The target was the antibiotic biosynthesis monooxygenase from Chloroflexota.

Target sequence: MSETGQFTVYATFLAQEGKYEQMKALCRESLALTKAAPGVQQALCLEPPKPEKPFVFISIWQAKSDFEAFLKTPAMQEFHGKTAVQKMFDTAMQEATADFYTVMDAWTPTL

Starting nanobody, numbered sequentially along the chain: DVQLQASGGGSVQAGGSLRLSCVASQNIENVAFMGWYRQVPGSQRERVALIYFVRIIYAGSVEGRFTISRDNAKNSIYLQMNNLKPEDSAVYYCRALARGDYWGQGTQVTVSS

Predicted structure:
Amino acid sequence: MSETGQFTVYATFLAQEGKYEQMKALCRESLALTKAAPGVQQALCLEPPKPEKPFVFISIWQAKSDFEAFLKTPAMQEFHGKTAVQKMFDTAMQEATADFYTVMDAWTPTL
Amino acid sequence: DVQLQASGGGSVQAGGSLRLSCVASQNIENVAFMGWYRQVPGSQRERVALIYFVRIIYAGSVEGRFTISRDNAKNSIYLQMNNLKPEDSAVYYCRALARGDYWGQGTQVTVSS
């Protein structure tokens, strides 16, 4: 699981009114690709509490270079190249951000 | 808020070159989606060139002739336009999608035959 010092991506995505379900589906597809990526330690796709708030995508990586390599994989290139994905960012987004963090501390319960 | 200032437009003859610049009011290092659009009066804005995460995407009509680039130290993106054609005449707008969807005022490009 996550450890101190690991690289973290915190991304937000807010679609325009009427595009909520499309954004939700894209976030789920992105998670499916992310969980297969070398070096990913954990990933979360968070649904907003209200439709006017963004989806939040959090991914924790062994190293920043693993995230950068992931973005260049054929699978991610294909995903970002899809007509539906390009149109969403072209005409139907209000917010798209990415911020980068370092895990300061982490704990996972033992069963 | 991000404010975008576009410049570098002008009049050139077909086959000529222009370089458009767009200066952002804030650091753009982490902005994942930015680029250039153009509009002819009476038409919808059309995509020209985008930086899209780690990809660069061009409209088919400009591929091989236009080059988008970014300079994070100058908070700027550029569009180098070579081998210009009359059909490239339009108002060119830069765009950044961040905490909001931000657009520059536009810069006119006019290409005469």

All structures and effects on binding are computed estimates that have not been tested experimentally.

## Mutant 1

R55V and I56P in CDR2, combined with A98H in CDR3, left the modelled interface about the same. Arg55 had hydrogen-bonded to target Gln77 and packed against His80, whereas Val55 lay against target Leu71 and Lys72. His98 kept the backbone hydrogen bond to target Ala96 and also touched Thr97, while position 56 still made no lasting contact. Gains and losses may have cancelled, and the starting design remained the parent.

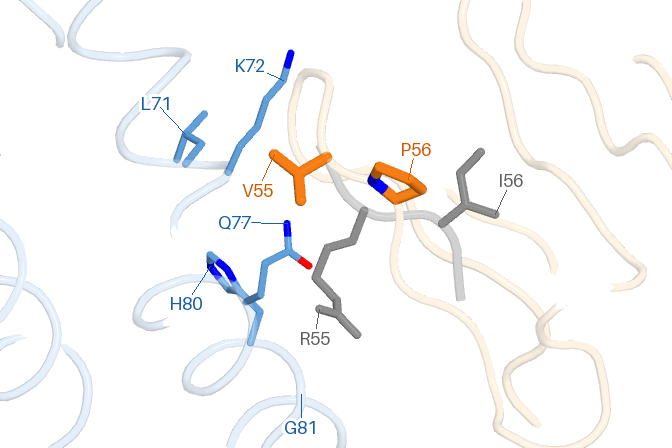
R55V and I56P near target Leu71, Lys72, Gln77 and His80, with old side chains gray, new ones orange and target residues blue. Dashes in these pictures mark polar contacts in a single prediction; the discussion ignores those that don't recur across predictions.

## Mutant 2

With R95E in CDR3, the modelled interface deteriorated sharply. Arg95 had hydrogen-bonded to the backbone of target Phe89 and Asp90, and the mutant could not be placed reliably. Glutamate cannot donate those bonds and would probably be repelled by Asp90. Arg95 was retained.

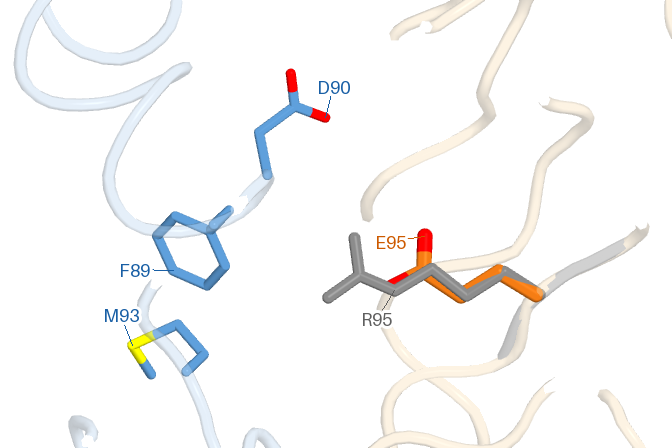
R95E overlaid on the parent's pose, beside target Phe89, Asp90 and Met93.

## Mutant 3

Y52A in CDR2 made little difference to the modelled interface. The tyrosine's packing against target His80 disappeared, as did a hydrogen bond from binder Arg55 to target Gln77. The ring therefore seemed dispensable, although the mutation was not adopted here.

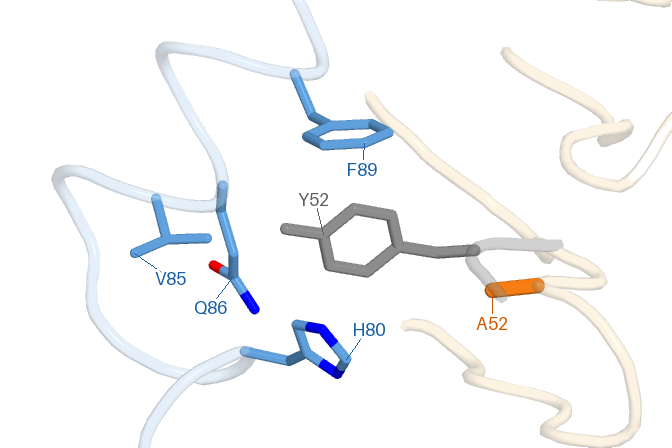
Y52A near target His80, Gln86 and Phe89.

## Mutant 4

The modelled interface improved when R55V in CDR2 was combined with A98H and D101N in CDR3. Val55 exchanged arginine's contacts for packing on target Leu71, and His98 again reached target Thr97. Asp101 had paired its backbone with target Gln94; now binder Gly100 made that bond, and Asn101 bonded to the backbone of target Met93.

An amide can donate a hydrogen bond where a carboxylate cannot. Comparison with mutant 1 pointed to D101N, but that mutant also carried I56P, so the effect was not isolated. This design became the parent.

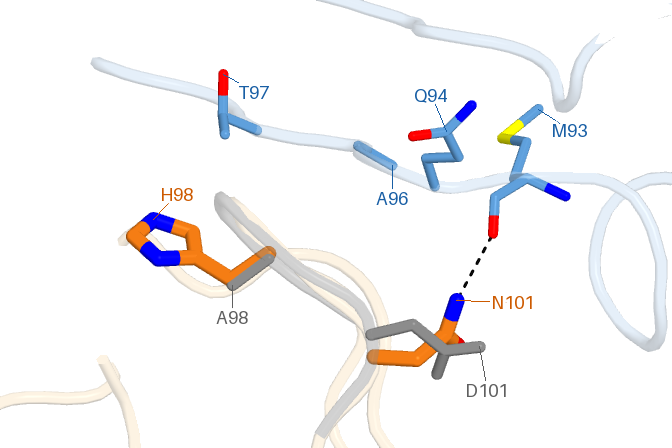
A98H and D101N along target Met93, Gln94, Ala96 and Thr97.

## Mutant 5

F33V in CDR1 improved the modelled interface. Valine preserved the contact with target Phe89, while binder Tyr52 newly reached target Phe13 and Phe89, and binder Val55 reached target His80. The smaller side chain probably let its neighbours settle closer to this aromatic surface. The mutation was carried forward.

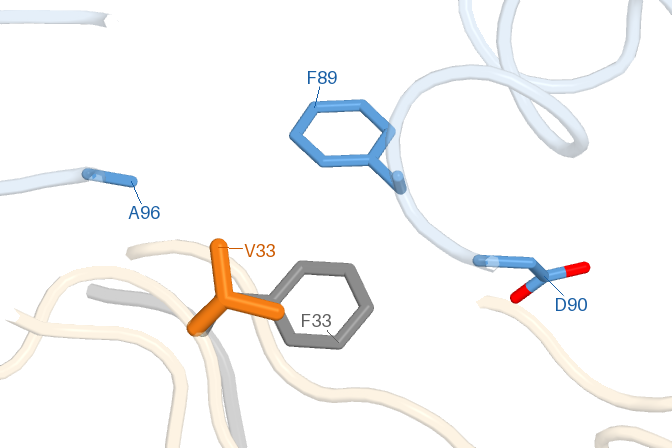
F33V beside target Phe89, Asp90 and Ala96.

## Mutant 6

After L97E in CDR3, the modelled interface deteriorated severely. Leucine had rested against the target strand at Met93, Glu95 and Ala96, and no dependable binding pose emerged without it. Burying a carboxylate against nonpolar groups and beside another glutamate was probably costly. The parent was kept.

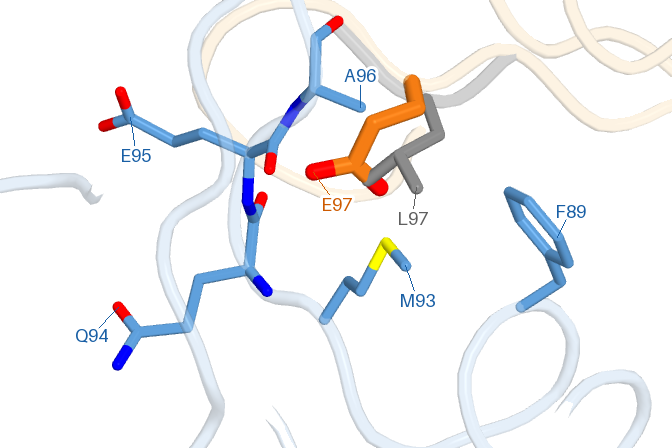
L97E overlaid on the parent's pose, with target Phe89 and Met93 to Ala96.

## Mutant 7

A32V in CDR1, together with Y52A, I56P and T57 in place of isoleucine (I57T) in CDR2, improved the modelled interface. Val32 extended alanine's packing on target Ala96 and Thr97 to Ala98 and added a backbone hydrogen bond with Ala96. Nearby, binder Asn30 gained a bond to the backbone of target Ala98.

Ala52 gave up most of tyrosine's aromatic contacts, but binder Leu50 now met target Phe89. Previously unengaged, position 56 accepted a backbone hydrogen bond from target Gln77, and position 57 moved from target Gln86 to His80. Closer pairing with the strand and a reshaped CDR2 may both have helped, though no single mutation could be credited. All four entered the parent.

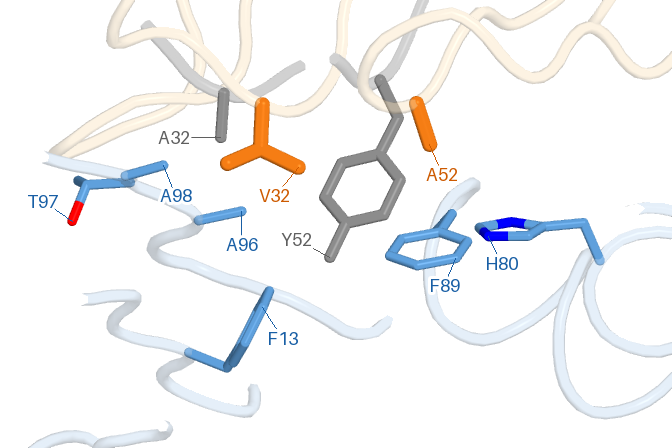
A32V and Y52A with target Phe13, His80, Phe89 and Ala96 to Ala98.

## Mutant 8

Combining V32P in CDR1, Y58N in CDR2 and L97R in CDR3 made the modelled interface deteriorate greatly. The mutant's position on the target became uncertain. Proline lacks the backbone NH that Val32 could offer to the target strand, and arginine put a charge where Leu97 had packed on target Met93 to Ala96. Tyr58 had only grazed target Gln86, making the other two mutations likelier causes. None was kept.

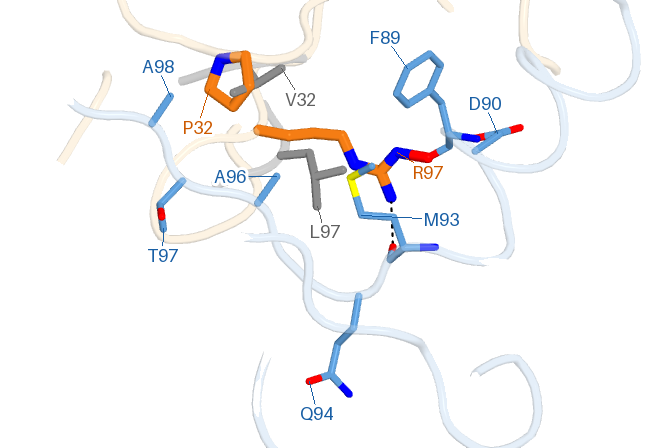
V32P and L97R with target Phe89, Met93, Gln94 and Ala96 to Ala98.

## Mutant 9

The modelled interface deteriorated markedly with V32G in CDR1, F53V in CDR2 and N101S in CDR3. Gly32 kept the backbone bond to target Ala96 but lost valine's packing. Phe53 had covered target Phe67, Leu71 and Ala98, of which Val53 reached only Leu71, and Ser101 lost the bond to target Met93. All three side chains were smaller and together probably left the interface underfilled. The parent stood.

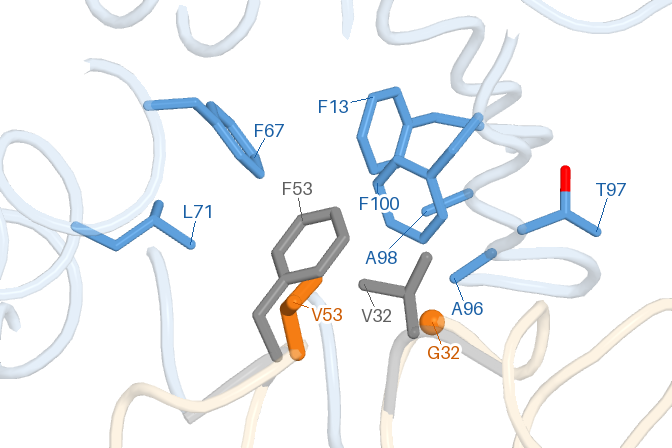
V32G and F53V near target Phe67, Leu71 and Ala96 to Ala98.

## Mutant 10

F53V in CDR2, this time with R99Y and G100K in CDR3, caused a large deterioration of the modelled interface. Val53 touched target Leu71 and His80 but missed Phe67 and Ala98. Tyr99 bonded to target Ala96 and Asp99 while giving up arginine's salt bridge to Glu95, and Lys100 lost glycine's backbone bond to target Gln94. Binder Asn30 and Val32 also lost backbone bonds, suggesting that pairing along the target strand had been disrupted. The mutations were discarded.

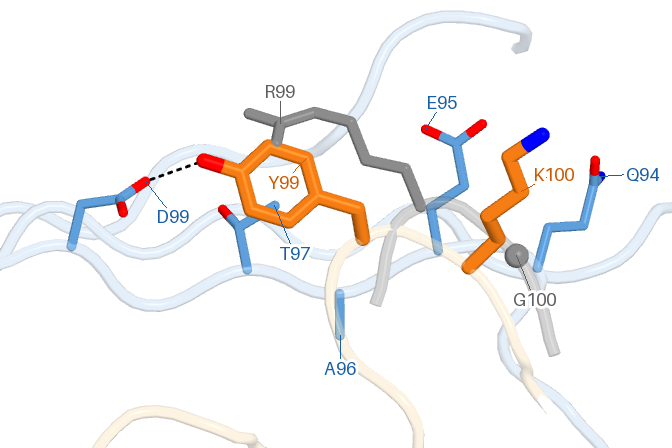
R99Y and G100K along target Gln94 to Thr97 and Asp99.

## Mutant 11

When V33F in CDR1 was joined by A52D, F53W and V55G in CDR2, the modelled interface deteriorated substantially. Phe33 still touched target Phe89, and Asp52 added a hydrogen bond to target His80. Trp53 gained target Phe100 but left Leu71, while Gly55 lost valine's packing on target Gln77 and His80. Reversing the favorable F33V and placing a charge near aromatic residues may both have hurt, but their shares could not be separated. The parent was retained.

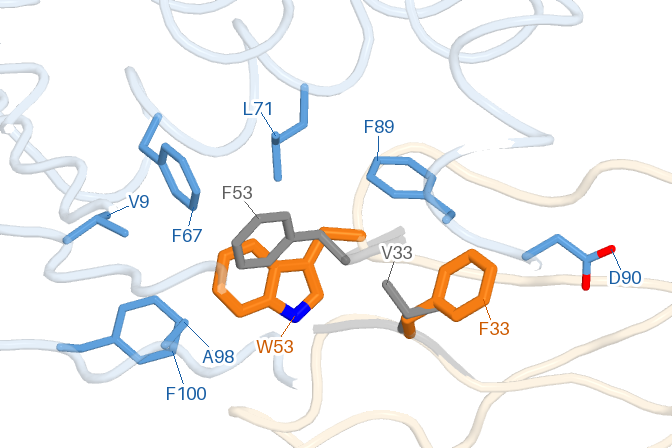
F53W and V33F with target Phe67, Leu71, Phe89, Ala98 and Phe100.

## Mutant 12

A52V and T57P in CDR2, with L97F and G100A in CDR3, led to a steep deterioration of the modelled interface. Val52 packed more fully than alanine on target His80 and Phe89, and Phe97 touched the same residues as leucine. However, Pro57 left target His80, Ala100 lost the backbone bond to target Gln94, and CDR1 lost its backbone pairing. Glycine may allow a CDR3 conformation that larger residues disfavor, consistent with mutant 10, though position 100 was never changed alone. No mutation was adopted.

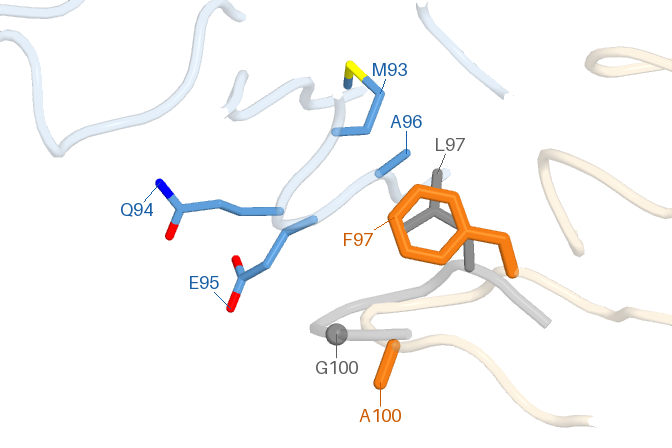
L97F and G100A along target Met93 to Ala96.

## Mutant 13

The modelled interface was essentially unchanged by R99K in CDR3. Lysine still packed on target Glu95 and Thr97, although the salt bridge to Glu95 and the backbone bond between binder Val32 and target Ala96 were gone. Neither bond appeared essential in this setting. The parent kept Arg99.

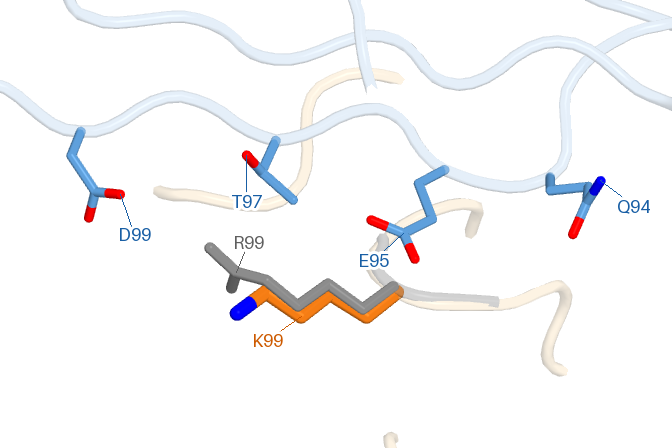
R99K beside target Glu95, Thr97 and Asp99.

## Mutant 14

With F53V in CDR2 and both L97N and H98M in CDR3, the modelled interface deteriorated heavily. Val53 touched only target His80, abandoning the patch that phenylalanine had covered. Asn97 lost leucine's contacts with target Met93 and Ala96, and Met98 made neither of histidine's contacts, with target Ala96 and Thr97. Reduced hydrophobic packing and weaker strand pairing were plausible causes. The parent was not replaced.

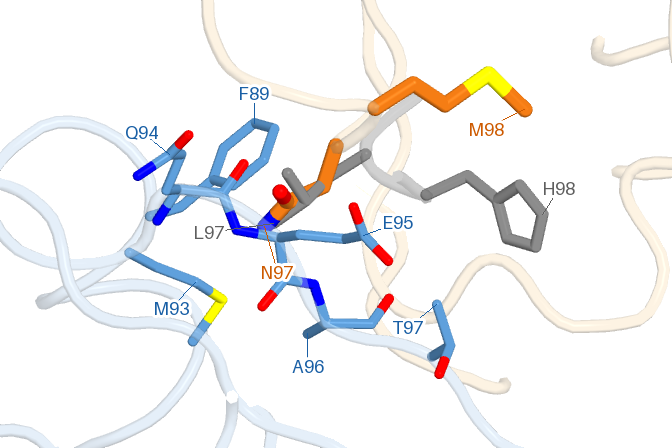
L97N and H98M with target Phe89 and Met93 to Thr97.

## Mutant 15

N30R in CDR1 had no appreciable effect on the modelled interface. Arginine kept the backbone pairing with target Ala98 and replaced a hydrogen bond to target Asp99 with a salt bridge. This gain may have been offset by the loss of asparagine's additional bond to Ala98 and of the bond from binder Val32 to target Ala96. Asn30 stayed.

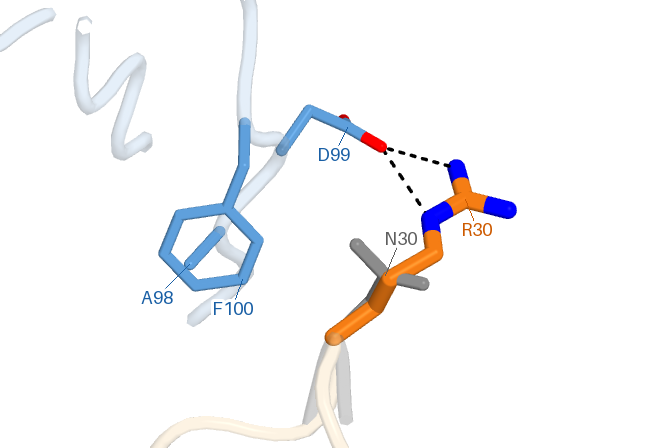
N30R beside target Ala98, Asp99 and Phe100.

## Mutant 16

R95V in CDR3 made the modelled interface deteriorate drastically. As with glutamate, no trustworthy pose was found. Because a neutral residue also failed, charge repulsion alone was an unlikely explanation; both substitutions removed the long hydrogen-bond donor that reached the backbone of target Phe89 and Asp90. Arg95 was again retained.

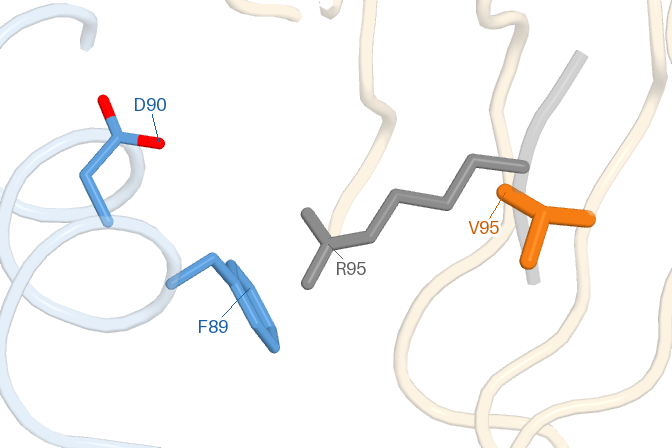
R95V overlaid on the parent's pose, beside target Phe89 and Asp90.

## Mutant 17

The modelled interface deteriorated with T57V in CDR2. Valine kept threonine's packing on target His80 and added Gln86, but binder Leu50 and Arg95 both lost contacts with target Asp90. Exchanging a hydroxyl for a methyl may have shifted the binder, although the local contacts did not explain the decline. Thr57 was kept.

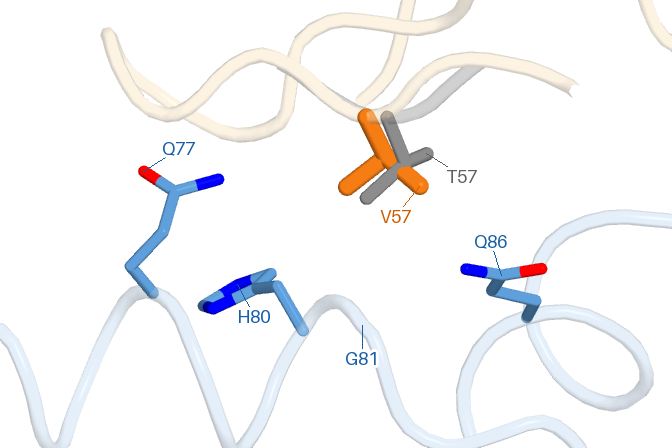
T57V near target Gln77, His80, Gly81 and Gln86.

## Design lessons

Mutant 7 was the best design overall, with a confidently modelled interface greatly improved over the start. It carried A32V, F33V, Y52A, R55V, I56P, I57T, A98H and D101N.

Final sequence: DVQLQASGGGSVQAGGSLRLSCVASQNIENVVVMGWYRQVPGSQRERVALIAFVVPTYAGSVEGRFTISRDNAKNSIYLQMNNLKPEDSAVYYCRALHRGNYWGQGTQVTVSS

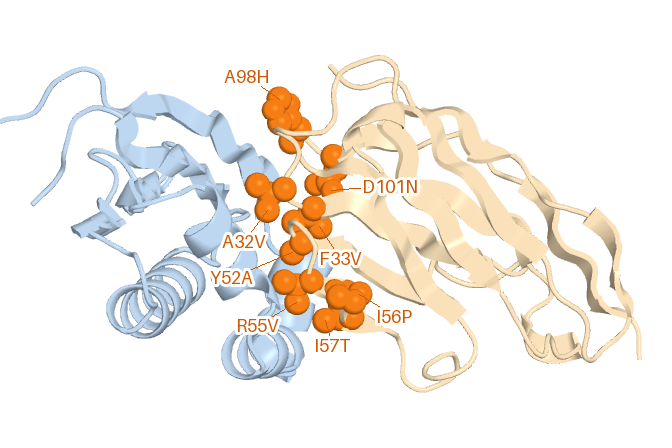
The final complex, with the target pale blue, the binder pale orange and side chains that differ from the start as orange spheres.

The predictions favor a binder that pairs with the target strand from Met93 to Ala98, here through binder positions 30, 32, 98, 100 and 101. They favor leucine at 97 against this strand, with no charge there, and arginine at 95 to bond with the backbone of target Phe89 and Asp90. These two positions were the most sensitive to single mutations. Framework Tyr37 and Arg47 supplied further polar partners for target Asp90.

Against the target helices, the models prefer compact valine at binder position 33 beside Phe89, and threonine over valine at 57 beside His80. Evidence from combined mutations, which is less certain, supports Phe53 on target Phe67 and Leu71, valine at 32 and 55, glycine at 100 and asparagine at 101. Positions 30 and 99 tolerated the basic residues tried alone, and position 52 needed no ring.

The predictions argue against replacing Arg95, shrinking Phe53 or disrupting several backbone bonds to the strand at once. An added salt bridge at the edge brought no predicted gain.